The binder covers a largely hydrophobic surface of a bacterial STAS/SEC14 domain-containing protein, made up of two helical stretches and a loop bearing aromatic side chains. It is a 72-residue minibinder, and it meets this surface with helix 2, helix 3 and the loop between them.

Target sequence: MLVHQLLANEGILLIRPDGPIAAGDFELVAKTVDPYIENKGTLRGVMIEAPSFPGWDSFAALMSHLCFVRDHHRFVAKVAAVSDSPILSIAPEIAKHFVQAEVRHFNATDRDAALAWLRE

Starting binder sequence: MTAVERLRKLIKENELTDIELEELYTSAEIIELYGKEAKKLSKGAQAEIAHFIRNIENQVFDFIEEQRKANQ

In silico complex, binder last:
Amino acid sequence: MLVHQLLANEGILLIRPDGPIAAGDFELVAKTVDPYIENKGTLRGVMIEAPSFPGWDSFAALMSHLCFVRDHHRFVAKVAAVSDSPILSIAPEIAKHFVQAEVRHFNATDRDAALAWLRE
Amino acid sequence: MTAVERLRKLIKENELTDIELEELYTSAEIIELYGKEAKKLSKGAQAEIAHFIRNIENQVFDFIEEQRKANQ
């Protein structure tokens, strides 16, 4: 499950997993962010705050995650991964092969630095 | 044989759609890149990433096997 909040005044999407990712989770995030992108053209930033990698509850959840990234990455300027997980700490090196956004990793204690970076 | 080469062979043998092909190939590329980058990390981190990779591989291959059975 993904808890999410759009800071519409700044164009920053906050995402925090709460248990394994489900197939419908990114549909809910898209319903929040798609009207904003349609109106404003871009999302300034995304923060993913995940103390550990939550996993996917199914193959459908994995595919939904990949489809969401494919459909949205060109409209996002920056992505901050806030985590102590090695899966997320090296994610920027993998993501640069697939997305236009600038992706950066921050340790779990550095959430405020991540927000400051997204706001630059 | 790389994970990407194994996946390409399975996809070709099972006549999957173009949309399914794109996401499955992306999954295989992600797995391979994670394996490469993990070598730079501690052994504990490598083990965590190996587990993560194996979980993705299993989900992808199980899906392809289900598609292969459905096409028989």

Each variant is made from the running best, initially the starting binder, and compared with it. Substitutions are always in the binder. All structures are computational predictions, and the outcomes come from scoring their interfaces, with nothing measured.

I56F, in helix 3, scores below the starting binder. The isoleucine rests against target W56, whereas the phenylalanine meets target L62 instead, and binder L24 picks up target M63. Giving up the tryptophan contact for a bulkier ring against leucine appears to be a poor trade.

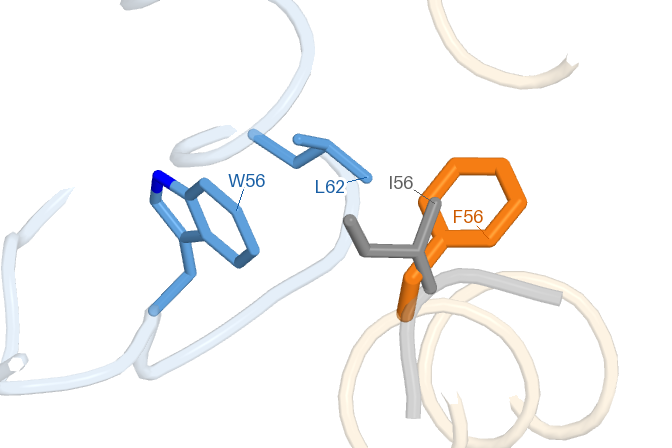
I56F beside target W56 and L62, with the old side chain in gray, the new one in orange and target residues in blue. Each close-up shows one of several predicted models, with close polar atoms joined by dashes; the text follows the consensus of the predictions, so the two can differ.

With I49N, also in helix 3, computed binding goes down sharply. The isoleucine lies against target P86 and I90, a nonpolar patch likely to suit an amide poorly. The variant cannot be placed on the target with confidence, so the asparagine's contacts are unknown.

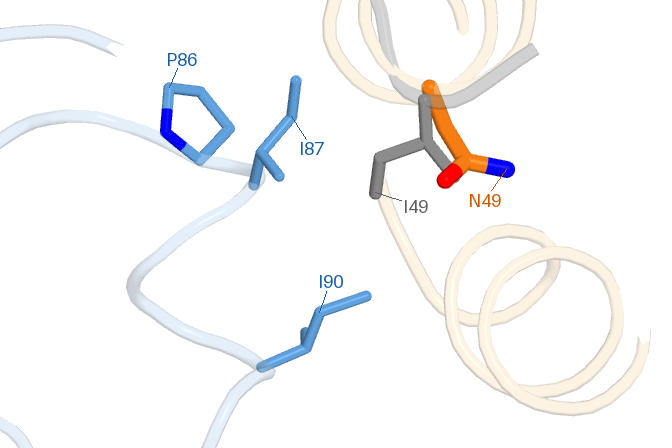
I49N with target P86, I87 and I90.

L33D in helix 2 and E48K in helix 3 together are far inferior by the score. Binder L33 touches target I94, H97 and F98, and aspartate keeps only I94. Position 48 stays against target P86 despite its reversed charge. Lost aromatic packing, altered charge or both could be responsible.

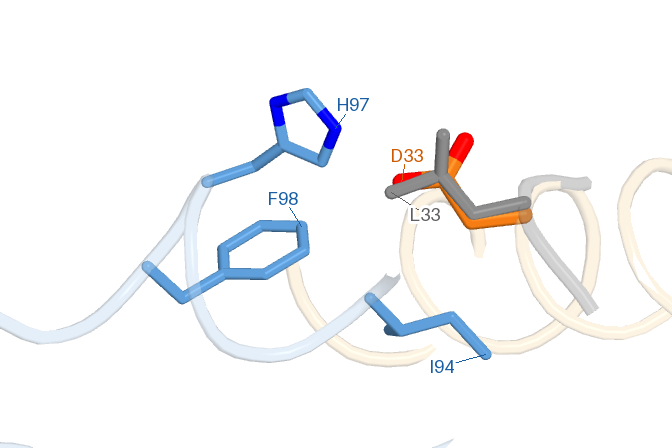
L33D with target I94, H97 and F98.

E37V, in helix 2, leaves computed binding about the same. The glutamate touches target E93 and I94, bringing like charges close together. Valine removes that pairing, keeps the packing and adds target I90. The chemistry looks favorable, and the contacts do not explain the lack of a gain.

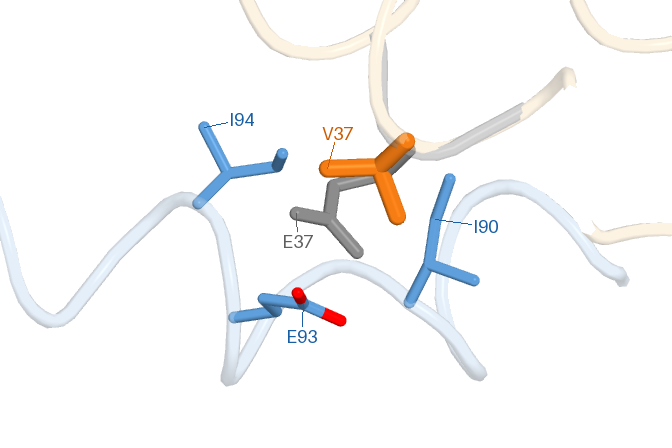
E37V beside target I90, E93 and I94.

Y34F, in helix 2, is predicted to be harmless. The ring stays against target I87, I90 and I94 but loses its hydrogen bond to the I87 backbone. Elsewhere, binder E22, T26 and V60 gain contact with target R70, L66 and F59, respectively. The hydrogen bond may be worth little, or these gains may offset it. The starting binder remains the running best.

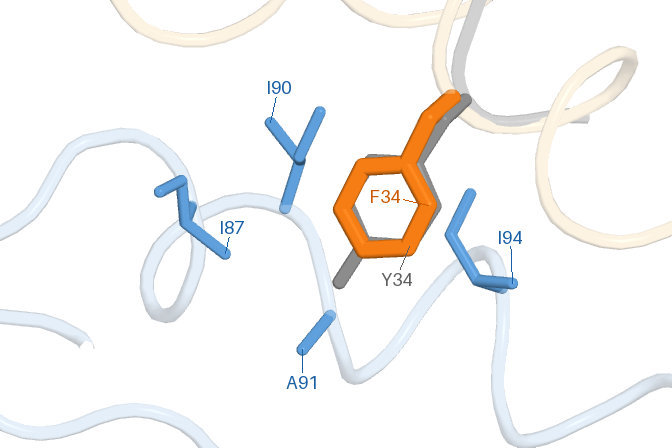
Y34F among target I87, I90, A91 and I94.

E23S, in helix 2, scores above the starting binder. The glutamate lies along target M63 and C67 and forms a salt bridge with target R70. Serine gives up the bridge and sits against target F59 and M63, while binder I19 and E20 reach M63 and binder T26 reaches target L66. A small, uncharged side chain may let the helix settle more closely on this hydrophobic stretch. E23S is carried forward in the new running best.

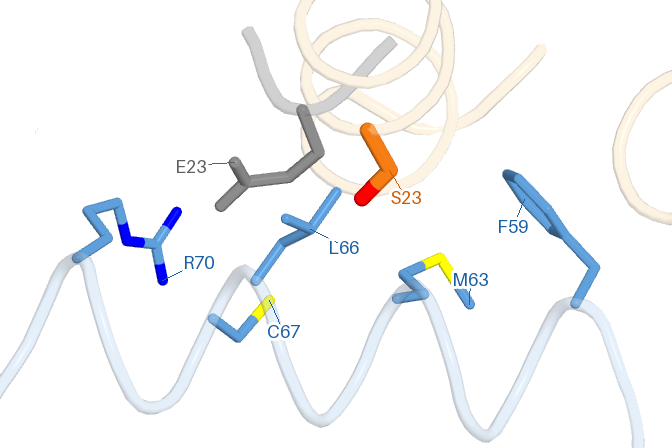
E23S with target F59, M63, L66, C67 and R70.

When A28I in helix 2 is combined with V60M in helix 3, computed binding goes up by a large margin. Position 28 has no consistent target contact as either residue. Binder V60 only grazes target F59, whereas the longer, flexible methionine lies against its ring. Packing is also gained between binder I30 and target I94 and between binder F63 and target M63, although binder Q59 loses its hydrogen bond to the target F59 backbone. The contacts point toward methionine, but neither substitution is tested alone. Both join E23S in the running best.

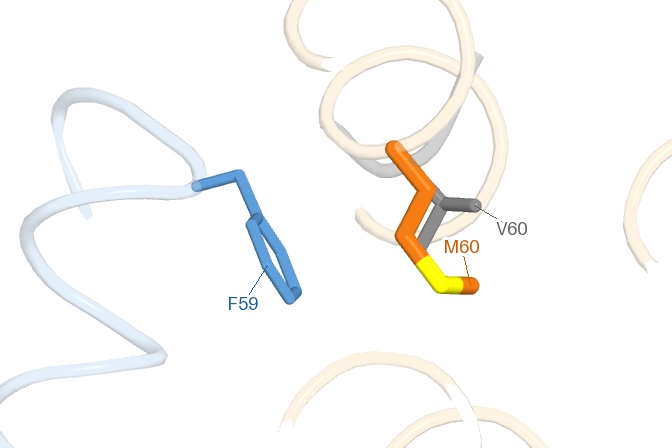
V60M beside target F59.

The helix 2 pair E20K and L24K scores far below the running best. Beforehand, binder E20 touches target M63 and binder L24 touches target F59; afterward, there is no reliable placement of the binder. A charge next to the phenylalanine, or extra positive charge near target R70, could be unfavorable, but the two lysines cannot be judged separately.

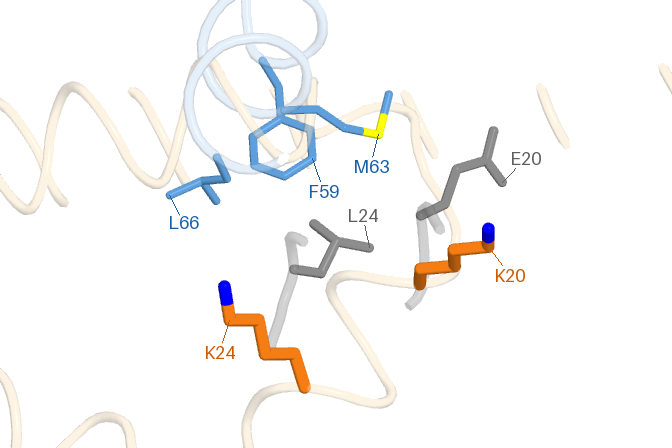
L24K and E20K laid onto the earlier design's pose, with target F59, M63 and L66.

I19V with Y34Q, both in helix 2, scores about level with the running best. Valine keeps the isoleucine's contact with target M63. Glutamine still meets target I90 and I94 but loses both the packing and the backbone hydrogen bond at target I87. Binder I49 also leaves I87, while binder F52 gains target G55. In this combination, an aromatic ring at position 34 seems dispensable.

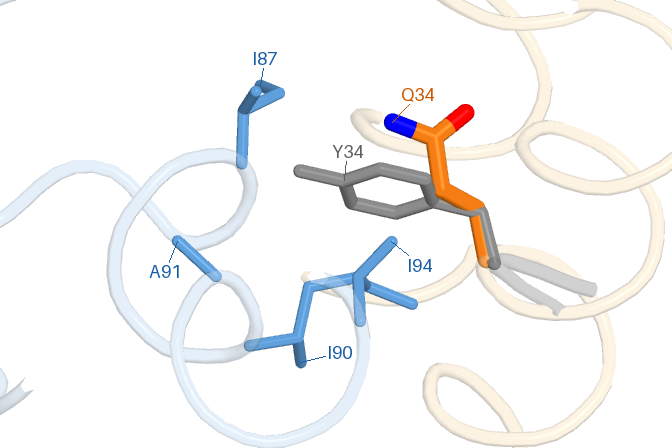
Y34Q with target I87, I90, A91 and I94.

Pairing I30L in helix 2 with F52I in helix 3 makes little difference to computed binding. Position 30 keeps target F98 and loses I94, while position 52 keeps target F53 and I87 and loses W56. Binder I49 loses target I90 as well. Both replacements are hydrophobic, which may preserve enough of the packing.

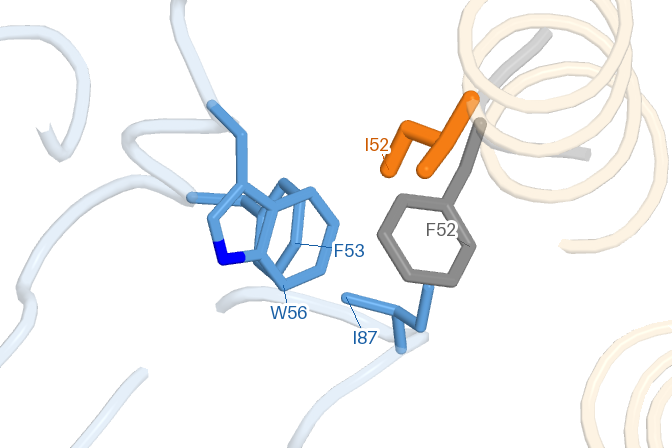
F52I beside target F53, W56 and I87.

L33Y in helix 2 plus M60Y in helix 3 is predicted to be harmful. Tyrosine 33 retains the leucine's contacts with target I94, H97 and F98, and tyrosine 60 adds target L62 to F59. The surroundings rearrange: binder S23 loses target F59 and M63, and binder L24 loses F59. Meanwhile binder E20 gains F59, and binder Q59 regains its hydrogen bond to that residue's backbone and reaches L62. A rigid ring at position 60 may displace helix 2, though L33Y could also contribute.

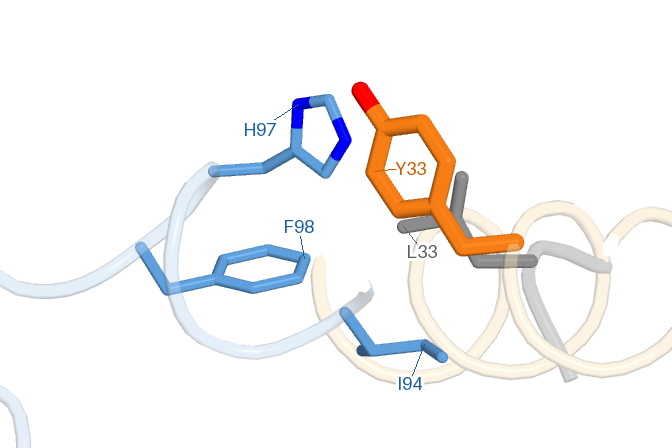
L33Y with target I94, H97 and F98.

I56W, in helix 3, is inferior by the score. The new tryptophan keeps the isoleucine's contact with target W56 and extends to target L62, but binder I19, I30 and Q59 lose target M63, I94 and S58, respectively. Both aromatics tried here reach L62 and fare worse, so excess bulk is a better shared explanation than loss of the target W56 contact.

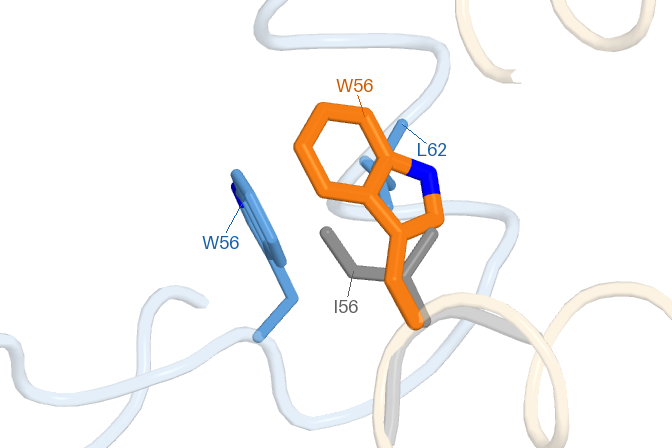
I56W beside target W56 and L62.

With Y34F and E37K in helix 2, computed binding is essentially unchanged. Phenylalanine again forgoes the hydrogen bond to target I87, keeping the ring's other contacts and adding target A91. Lysine removes the like-charge pairing with target E93 but forms no salt bridge, and of target I90, E93 and I94 it retains only I94. Binder I30 loses target I94, and binder I49 loses target I87. Any relief of repulsion may be offset by thinner packing.

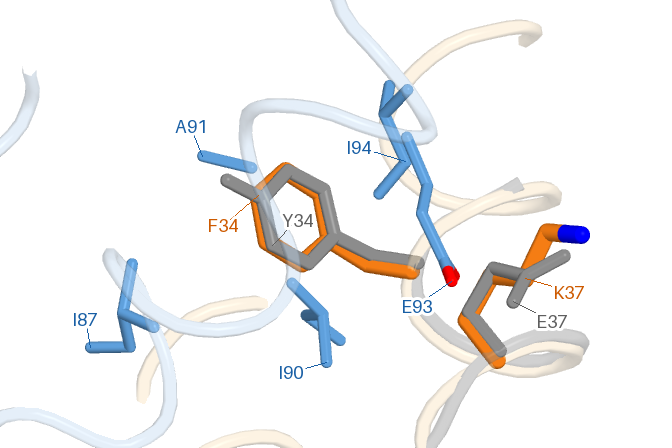
Y34F and E37K with target I87, I90, A91, E93 and I94.

I19E in helix 2 and Q59L in helix 3 are together predicted to be harmless. Position 19 shifts from target M63 to C67. In the running best, binder Q59 touches target S58 and F59 and hydrogen-bonds to the backbone of target W56. Leucine keeps S58 and F59 and replaces the bond with packing against W56, plausibly an even exchange. Binder I30 loses target I94 and binder F63 loses target M63, at no evident net cost.

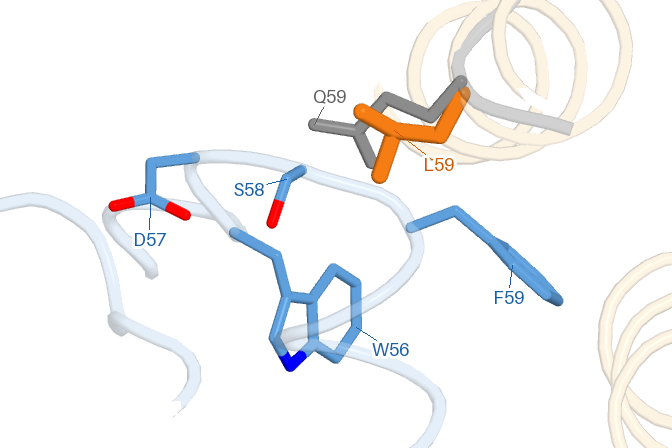
Q59L with target W56, D57, S58 and F59.

L41Q, in the connecting loop, combined with Q59L scores much the same as the running best. Glutamine 41 touches target I90 as the leucine does, suggesting that this position accepts a polar side chain. Leucine 59 again trades the hydrogen bond for packing against target W56, with the same losses at binder I30 and F63.

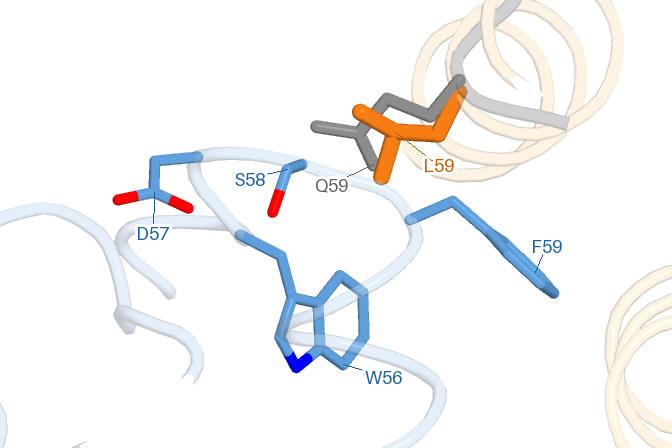
Q59L beside target W56, D57, S58 and F59.

I30V, in helix 2, is neither superior nor inferior by the score. The shorter side chain keeps target F98 but no longer reaches target I94. This matches the variant containing I30L and suggests that position 30 can spare the I94 contact.

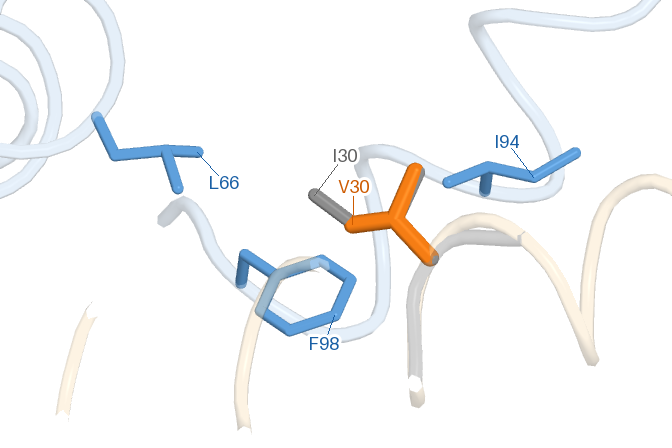
I30V with target L66, I94 and F98.

With S27M, in helix 2, computed binding goes down. The serine only brushes target F59, L62 and L66. Methionine makes fuller contact with L62 and L66, but binder I19 loses target M63 and binder Q59 loses target S58 and F59. The longer side chain may act as a wedge, gaining local packing at the expense of the surrounding fit.

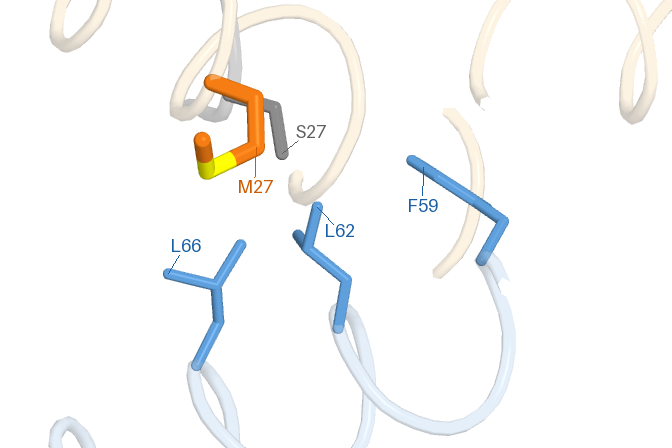
S27M beside target F59, L62 and L66.

L33D on its own scores about level with the running best. As before, aspartate keeps target I94 and gives up H97 and F98, so those contacts appear dispensable here. This casts suspicion on E48K, or on the combination, for the earlier steep fall. That pair is built on the starting binder, however, where L33 may matter more.

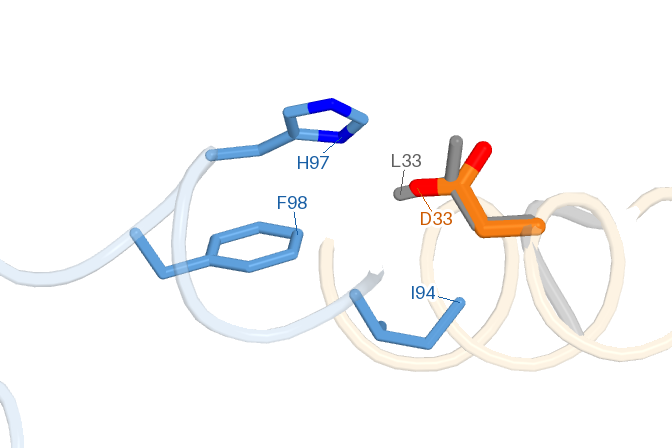
L33D beside target I94, H97 and F98.

The overall best design carries E23S, A28I and V60M. It scores far above the starting binder, and its interface is predicted with confidence.

Final binder sequence: MTAVERLRKLIKENELTDIELESLYTSIEIIELYGKEAKKLSKGAQAEIAHFIRNIENQMFDFIEEQRKANQ

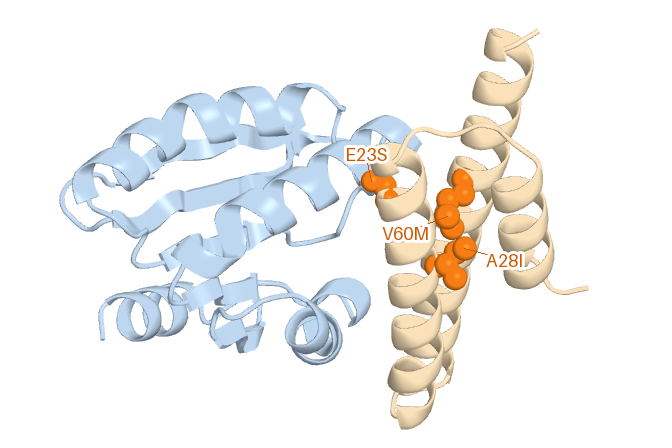
The whole final complex, with the target in pale blue, the binder in pale orange and the side chains that differ from the start as orange spheres.

For this target, the predictions favor close, mostly nonpolar coverage of its F59 and M63. On the binder, that means a small serine at 23 alongside hydrophobic L24, M60 and F63, with the support for methionine coming only in combination with A28I. Binder I49 and F52 extend the hydrophobic face over target P86, I87, I90 and the aromatic loop, and isoleucine is preferred to a large ring at binder position 56. Binder positions 30, 33, 34 and 37, around target I94 and F98, tolerate a range of side chains without improving, as do 19, 41, 52 and 59 in the combinations tried.

The predictions disfavor added bulk at binder positions 27 and 56, asparagine at 49, and the pairs E20K with L24K, L33D with E48K, and L33Y with M60Y. They favor side chains sized to let both helices lie against the hydrophobic surface, which appears to matter more than keeping any one hydrogen bond or salt bridge.